The target was a galectin from Neoheterodontei, a member of a family of carbohydrate-binding proteins. The site was a surface of β-strands and adjoining loops, with many basic side chains, a few nonpolar ones and a short run of aspartates.

Target sequence: MVRRIKQPPVPFVHFMDTESIQVITIKGRAPHGASRFSVYLQRGADAEPHEIAFVFDARFNFGNDHNKIVTNSKKGGAWGKEEHRHLAFPFYHDQDFKIKITVDDDSFKMKVNGQTFLEYEQKLSMKSINCIRIQNDILIHEVKLM

Starting minibinder, 93 residues long: SQRERDKRLLARLQSQLDSAKKKAQQTKRLRDAVFTSAARAAGVNIPPSSTDISSFSAEAREDLADYDSQAQQLKQRIASLQEQIAEVKRRLQ

Folding the sequences together gives this model.
């Protein structure tokens, strides 16, 4: 069953059954002046969860980072190694975008605006992951879970 | 040892293949359910194998395209896993 949530508030916090969800699509926009936005696949709804299977952080201007993509995971409360900092930044202020995350058995595959963008190797089991959280400087047009 | 690593790899690949096959079956069931609902909403009586869905809503057409993309990706993954399993089995024989 397709679940479609239109124009939800941010932070967006939504419980989901990861055994049944294979694809997550986010249509949104980073407003003018956005510093960063992030997407988490995590256990529970907490802002500081102990388990994060995948975080995608788009940093326009955050700390010392300018136009950087950062991906990571958190296991037992400990962050792993940051990845994907070398990728060309695909987002622009005030431009609509579409992010598609495909959940495979061993990886997360992401497309941005229809183009293959990154693949993140899973570092922990998805069995305990039951929540998507989207936060910070993003206007969400739609989240689709299928 | 390499042989022990290959035995663990084979077990992992078989599990992934089983999972991908189950996901492909579920994807087809969900796709056909969306198709049937969309056909009813459009007032037409056509089977889920039909390719002309111009009468369906834009949202239904998008969802069906996404399910078809998922099905194709799963088909490609199953084929890739089957090839990898065959190679590992050859190394272990």
């Amino acid at each position: 069953m397709v679940r479609r949530i239109k124009q939800p508030p941010v932070p967006f916090v939504h419980f989901m059954d990861t055994e049944s969800i294979q694809v997550i699509t986010i249509k949104g926009r980073a407003p003018h002046g956005a510093s960063r936005f992030s997407v988490y696949l995590q256990r529970g709804a907490d802002a500081e969860p102990h388990e994060i299977a995948f975080v995608f952080d788009a940093r326009f201007n955050f700390g010392n980072d300018h136009n950087k993509i950062v991906t990571n995971s958190k296991k037992g409360g400990a962050w792993g190694k940051e990845e994907h900092r070398h990728l060309a930044f695909p987002f622009y202020h005030d431009q609509d975008f579409k992010i598609k995350i495909t959940v495979d058995d061993d990886s997360f595959k992401m497309k941005v605006n229809g183009q293959t963008f990154l693949e993140y190797e899973q570092k922990l089991s998805m069995k305990s992951i039951n929540c998507i959280r989207i936060q910070n400087d993003i206007l969400i047009h739609e989240v689709k879970l299928m | 040892s390499q042989r022990e690593r290959d035995k663990r790899l084979l077990a992992r690949l078989q599990s992934q293949l089983d999972s991908a096959k189950k996901k492909a079956q579920q994807t087809k069931r969900l796709r056909d359910a969306v198709f049937t609902s969309a056909a009813r909403a459009a007032g037409v009586n056509i089977p889920p194998s039909s390719t002309d869905i111009s009468s369906f809503s834009a949202e239904a057409r998008e969802d069906l395209a996404d399910y078809d993309s998922q099905a194709q990706q799963l088909k490609q993954r199953i084929a890739s896993l089957q090839e990898q399993i065959a190679e590992v089995k050859r190394r272990l024989q």

All structures and outcomes here were computed rather than measured, and real binding may differ.

The starting binder met the target with two helices. Helix 1 lay against the target's Gln22 and Asp105, while helix 2 reached from that same aspartate across Val23, Met146 and Val2 to the basic residues of the strands. Each step made one swap in the parent, the best design up to that point, and was judged against it.

## Step 1: E62L

E62L brought a large predicted loss. The binder's Glu62, on helix 2, had formed a salt bridge with the target's Lys27, and with leucine there the binder could not be placed reliably. An uncharged side chain probably made a poor partner for this basic surface.

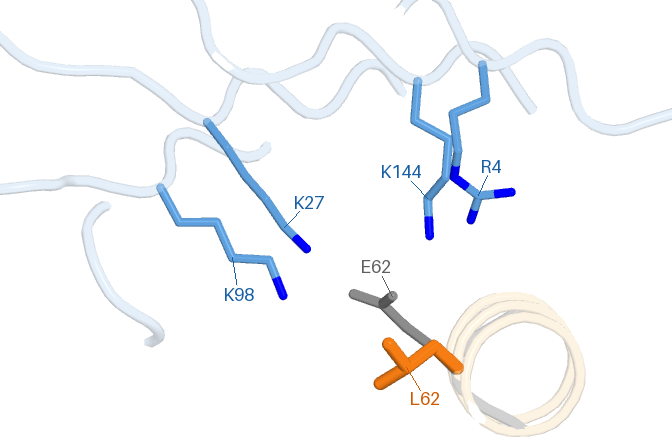
E62L laid onto the parent's pose, with the old side chain in gray, the new one in orange and target residues Arg4, Lys27, Lys98 and Lys144 in blue. Dashes in these pictures mark polar contacts in a single prediction; only those that persist from model to model count as bonds in the text.

## Step 2: D66L

D66L was predicted to be harmful. Asp66, on helix 2, had paired with the target's Lys100 and Lys144 and rested against Met146. The variant bound in a different modelled pose, with leucine against the target's Asp96, Phe97 and Asn113, suggesting that the aspartate had helped hold the helix in register.

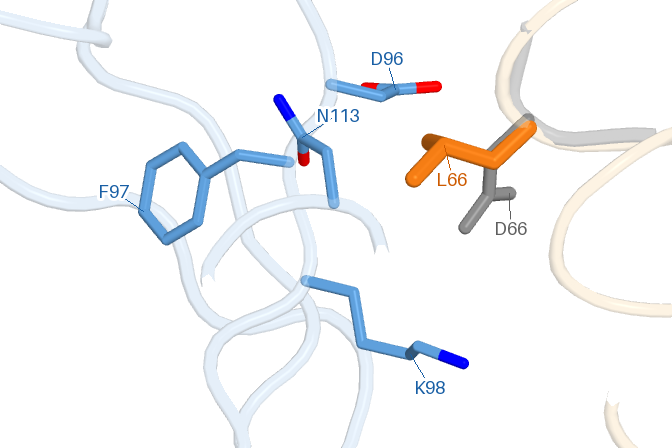
D66L with the parent laid onto the new pose, beside target residues Asp96, Phe97, Lys98 and Asn113.

## Step 3: D63K

The swap D63K was predicted to be very harmful. Asp63 of helix 2 had lain against the target's Val2 and formed salt bridges with Arg4 and Lys144. The variant had no dependable pose, plausibly because reversing the charge turned attraction into repulsion.

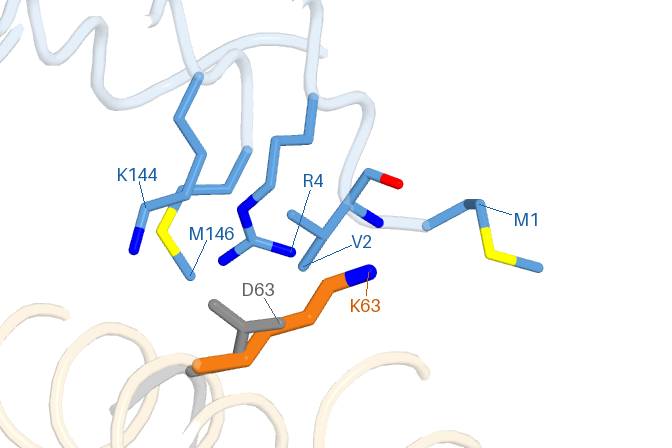
D63K laid onto the parent's pose, with target residues Met1, Val2, Arg4, Lys144 and Met146.

## Step 4: R12A

R12A was predicted to be harmless but offered no advantage, so the parent was retained. Neither arginine nor alanine at this helix 1 position kept a lasting contact with the target, which fitted the neutral result.

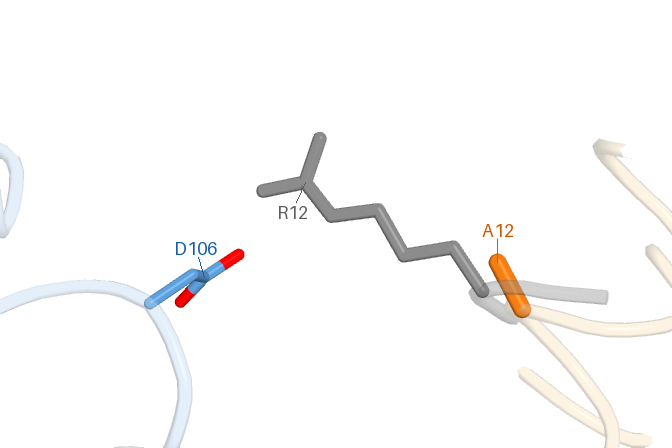
R12A shown with the target's Asp106.

## Step 5: E59V

E59V made no appreciable predicted difference and was not kept. Glu59, on helix 2, had leaned on the target's Arg4 and paired with Arg4 and Lys6, while sitting near the like-charged Glu142. Valine only grazed Arg4. Those salt bridges apparently added little overall, as is common for ion pairs that must compete with water.

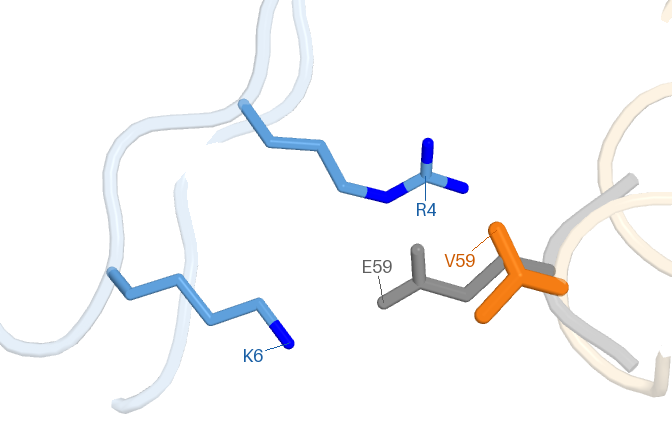
E59V beside the target's Arg4 and Lys6.

## Step 6: S69E

S69E gave a predicted gain, and the variant became the parent. Ser69, on helix 2, had scarcely reached the target's Lys100, whereas glutamate formed salt bridges with Lys100 and Lys111. Its extra length and negative charge probably allowed the helix to use more of the basic surface.

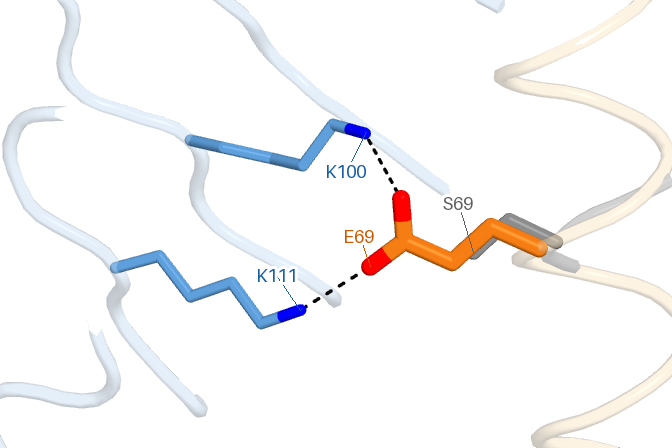
S69E with the target's Lys100 and Lys111.

## Step 7: T27H

T27H led to a predicted loss. Thr27, on helix 1, had made a hydrogen bond to the target's Gln22. Histidine found no stable partner, and the binder's Lys23 also stopped packing against Gln22. The larger ring may have been unable to reproduce the close approach of the threonine hydroxyl.

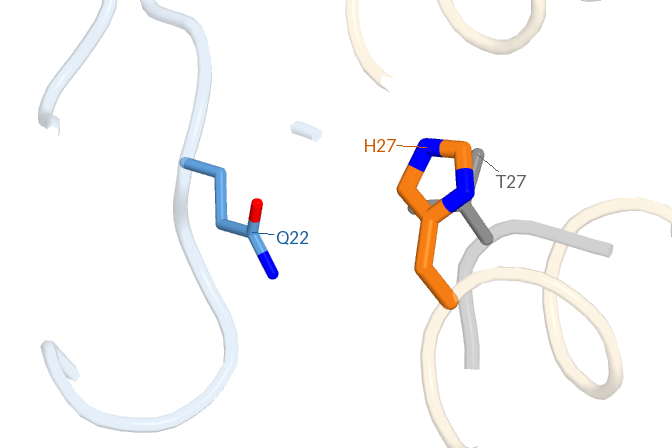
T27H beside the target's Gln22.

## Step 8: R77Q

With R77Q, the predicted loss was large. In this parent, Arg77 of helix 2 formed its salt bridge with the target's Asp106. Glutamine left the binder without a convincing placement, which suggested that a neutral amide could not stand in for a positive charge beside the acidic loop.

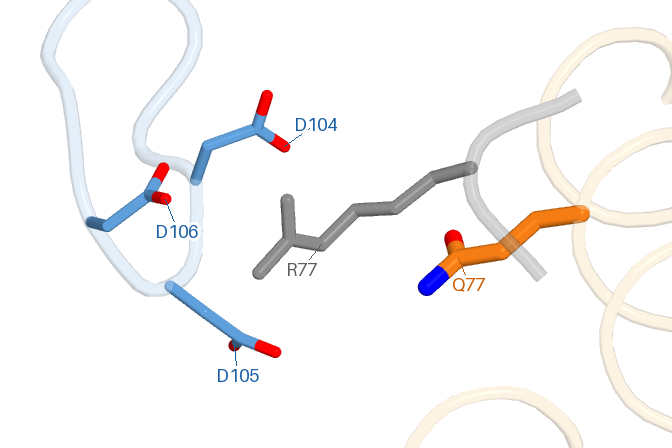
R77Q with the target's Asp104, Asp105 and Asp106.

## Step 9: S19H

The swap S19H was predicted to be harmful. Ser19, on helix 1, had hydrogen-bonded to the target's Asp105, but histidine made only glancing contact with it. As at binder position 27, a small hydroxyl side chain seemed to fit the geometry better than a ring.

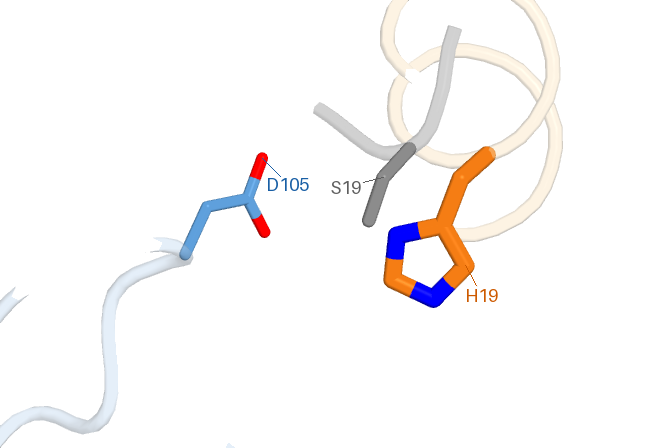
S19H next to the target's Asp105.

## Step 10: K23Q

K23Q produced a large predicted loss. Lys23, on helix 1, had lain along the target's Gln22 and formed a salt bridge with Asp105. Glutamine hardly reached either, and the bridge from the binder's Arg77 to the target's Asp106 disappeared too. The lysine therefore appeared to support the binder's wider hold on the acidic loop.

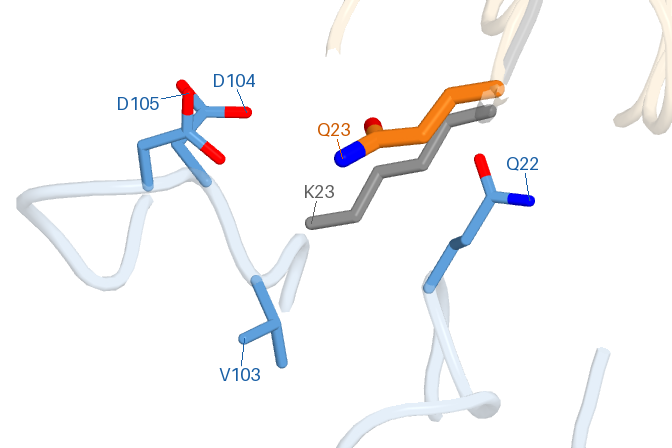
K23Q among target residues Gln22, Val103, Asp104 and Asp105.

## Step 11: E59D

E59D was predicted to be neutral, and the parent stayed. The shorter acid on helix 2 preserved the contacts with the target's Arg4 and Lys6 and no longer sat close to Glu142. The binder's Glu62 also gained a salt bridge with the target's Lys144. These contacts looked more favorable and did not explain the lack of a gain.

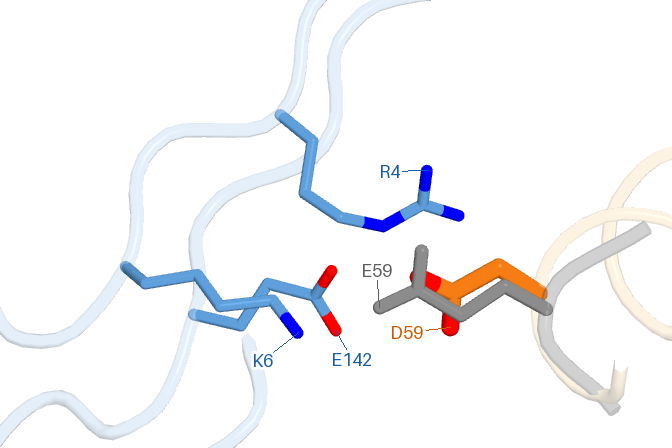
E59D with the target's Arg4, Lys6 and Glu142.

## Step 12: Q16W

Q16W was predicted to be helpful and was carried forward with S69E. Gln16, on helix 1, had only brushed the target's Asp105 and Asp106, whereas tryptophan packed against both. The binder's Gln26 also gained a hydrogen bond to the target's Gln22. The broad indole ring probably covered loop surface that glutamine had left open, since even charged residues offer atoms to pack against.

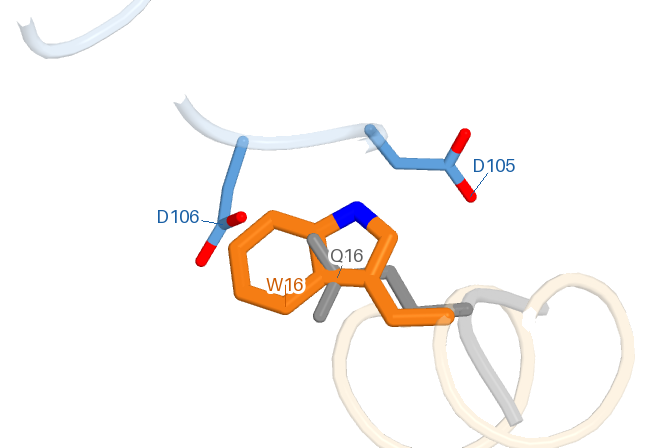
Q16W beside the target's Asp105 and Asp106.

## Step 13: E59Y

For E59Y, the result was a large predicted loss. The swap removed the helix 2 glutamate that paired with the target's Arg4 and Lys6, and no reliable pose emerged. Because uncharged valine had been tolerated here, albeit in an earlier parent, the bulk of tyrosine was a likelier cause than the missing charge.

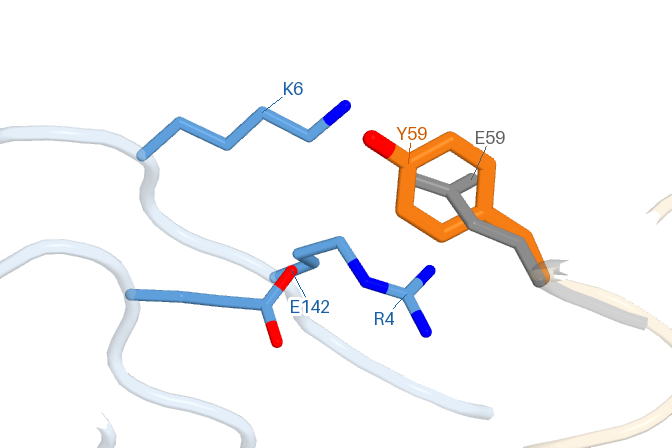
E59Y laid onto the parent's pose, with target residues Arg4, Lys6 and Glu142.

## Step 14: L74Y

L74Y resulted in a predicted loss. Leu74, on helix 2, had made marginal contact with the target's Gln22, while tyrosine both packed against it and hydrogen-bonded to it. The added contacts did not account for the poorer outcome.

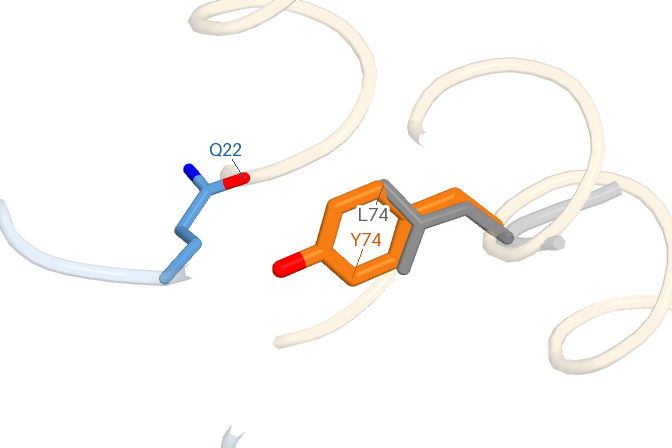
L74Y shown with the target's Gln22.

## Step 15: K23M

K23M was predicted to be strongly harmful. On helix 1, methionine still lay against the target's Gln22, but it lacked the lysine's backbone hydrogen bond to that residue and its salt bridge with Asp105. The binder's Gln26 also lost its hydrogen bond to Gln22. Together with K23Q, this suggested that the position needed a positive charge, for which neither polarity nor packing could substitute.

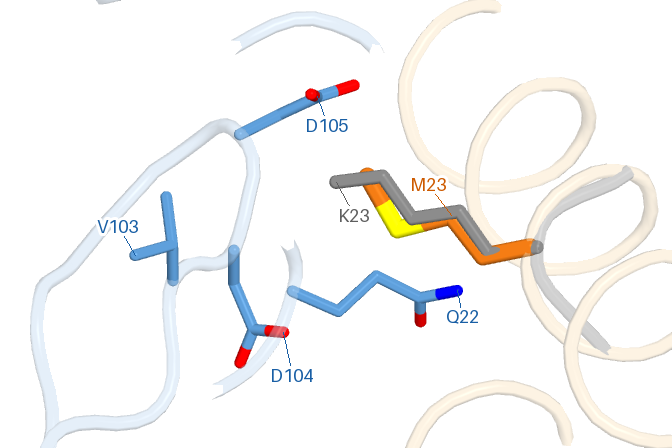
K23M with target residues Gln22, Val103, Asp104 and Asp105.

## Step 16: Q70R

Q70R yielded a predicted gain and joined Q16W and S69E in the parent. Gln70, on helix 2, had hydrogen-bonded to the target's Gln22 and rested on Val23. Arginine kept these contacts and added packing on Thr102, a hydrogen bond to the backbone of Val103 and a salt bridge with Asp104. Its long chain and charged tip seemed well suited to crossing the strands toward the target's aspartates.

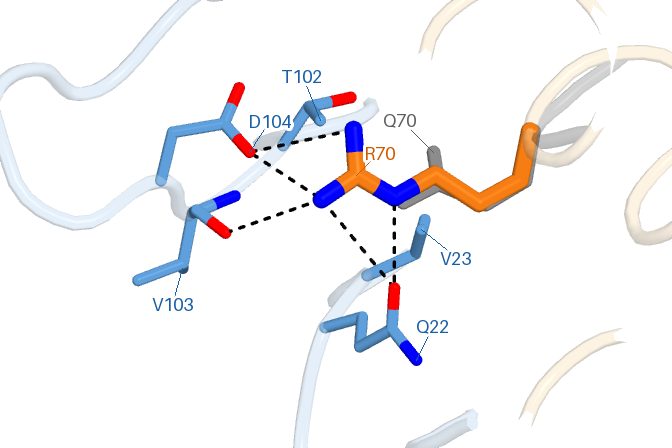
Q70R among target residues Gln22, Val23, Thr102, Val103 and Asp104.

## Step 17: Y67L

Y67L was predicted to be harmless, though no better, and was not retained. Tyr67, on helix 2, had covered the target's Val2 and Met146, and leucine kept only Met146. Elsewhere in the binder, Asp63 left the target's Val2 and Gln26 lost its hydrogen bond to the target's Gln22. These losses may have been offset as the binder's Leu30 met Val2 and its Glu62 paired with the target's Lys98.

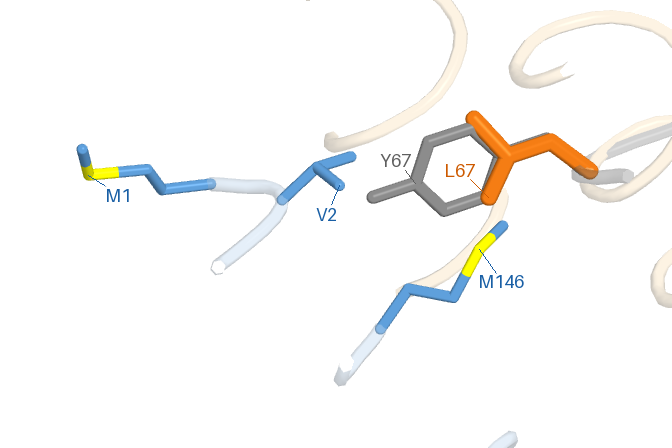
Y67L beside the target's Met1, Val2 and Met146.

## Step 18: Q73H

Q73H came with a predicted loss. Gln73, on helix 2, had just skimmed the target's Thr102, whereas histidine packed against Thr102, Asp104 and Lys109 and hydrogen-bonded to Asp104. The binder's Arg70 gained packing on the target's Gln22, while the binder's Lys23 lost its backbone hydrogen bond there. That lost bond may have mattered, but the contacts gave no clear explanation.

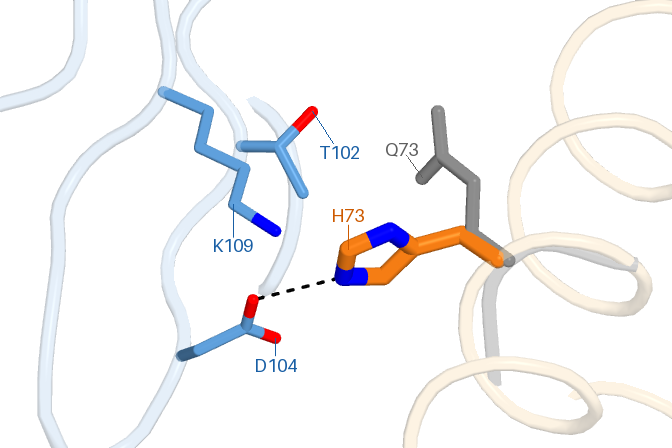
Q73H with the target's Thr102, Asp104 and Lys109.

## Step 19: D66Y

D66Y was predicted to be very harmful. Tyrosine on helix 2 rested against the target's Lys100 and Met146 but gave up the salt bridges with Lys100 and Lys144, and the binder's Arg70 came off the target's Val23. New contacts from the binder's Lys23, Glu62 and Asp63, to the target's Val103, Lys144 and Met146 respectively, did not compensate. As with D66L, the missing negative charge was the likely cause.

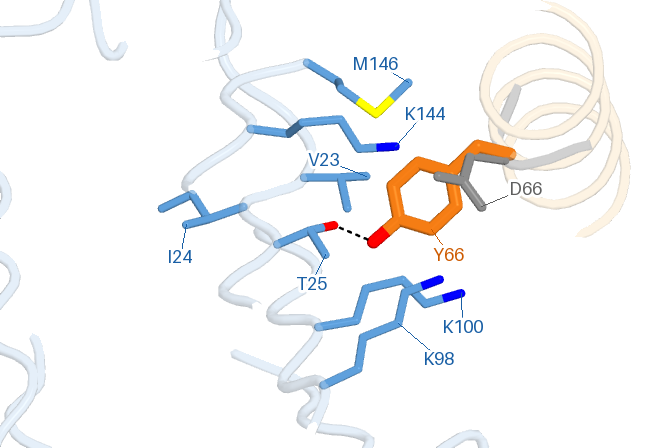
D66Y among target residues Val23, Ile24, Thr25, Lys98, Lys100, Lys144 and Met146.

## The resulting design

The best design overall was Q16W+S69E+Q70R. It showed a large predicted gain over the start, and its interface was modelled with confidence.

Final sequence: SQRERDKRLLARLQSWLDSAKKKAQQTKRLRDAVFTSAARAAGVNIPPSSTDISSFSAEAREDLADYDERAQQLKQRIASLQEQIAEVKRRLQ

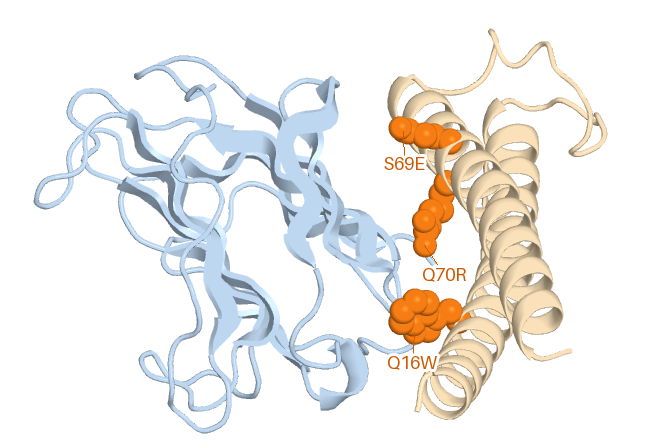
The whole final complex, with the target in pale blue, the binder in pale orange and the side chains changed by Q16W+S69E+Q70R as orange spheres.

## What the target wanted from a binder

The predictions favored a binder that matched the site's charges region by region. Facing the basic strands, helix 2 did best with acids at positions 62, 63, 66 and 69. Facing the target's Asp104 to Asp106, the favored binder residues were long and positively charged: Lys23, Arg70 and Arg77.

Around these charges, the predictions preferred the small hydroxyl side chains of the binder's Ser19 and Thr27, which hydrogen-bonded to the target's Asp105 and Gln22 respectively, and a broad aromatic ring at position 16 against the acidic loop. Binder position 67 accepted tyrosine or leucine over the target's Met146. Position 59 tolerated glutamate, aspartate or valine, and position 12 could be trimmed to alanine.

The changes to avoid, by these predictions, were neutralizing or reversing the matched charges, placing histidine at binder positions 19, 27 or 73, and placing tyrosine at 59 or 74. Extra contacts alone did not ensure a predicted gain. The favored swaps reached more of the target while leaving the existing charge pairing largely in place.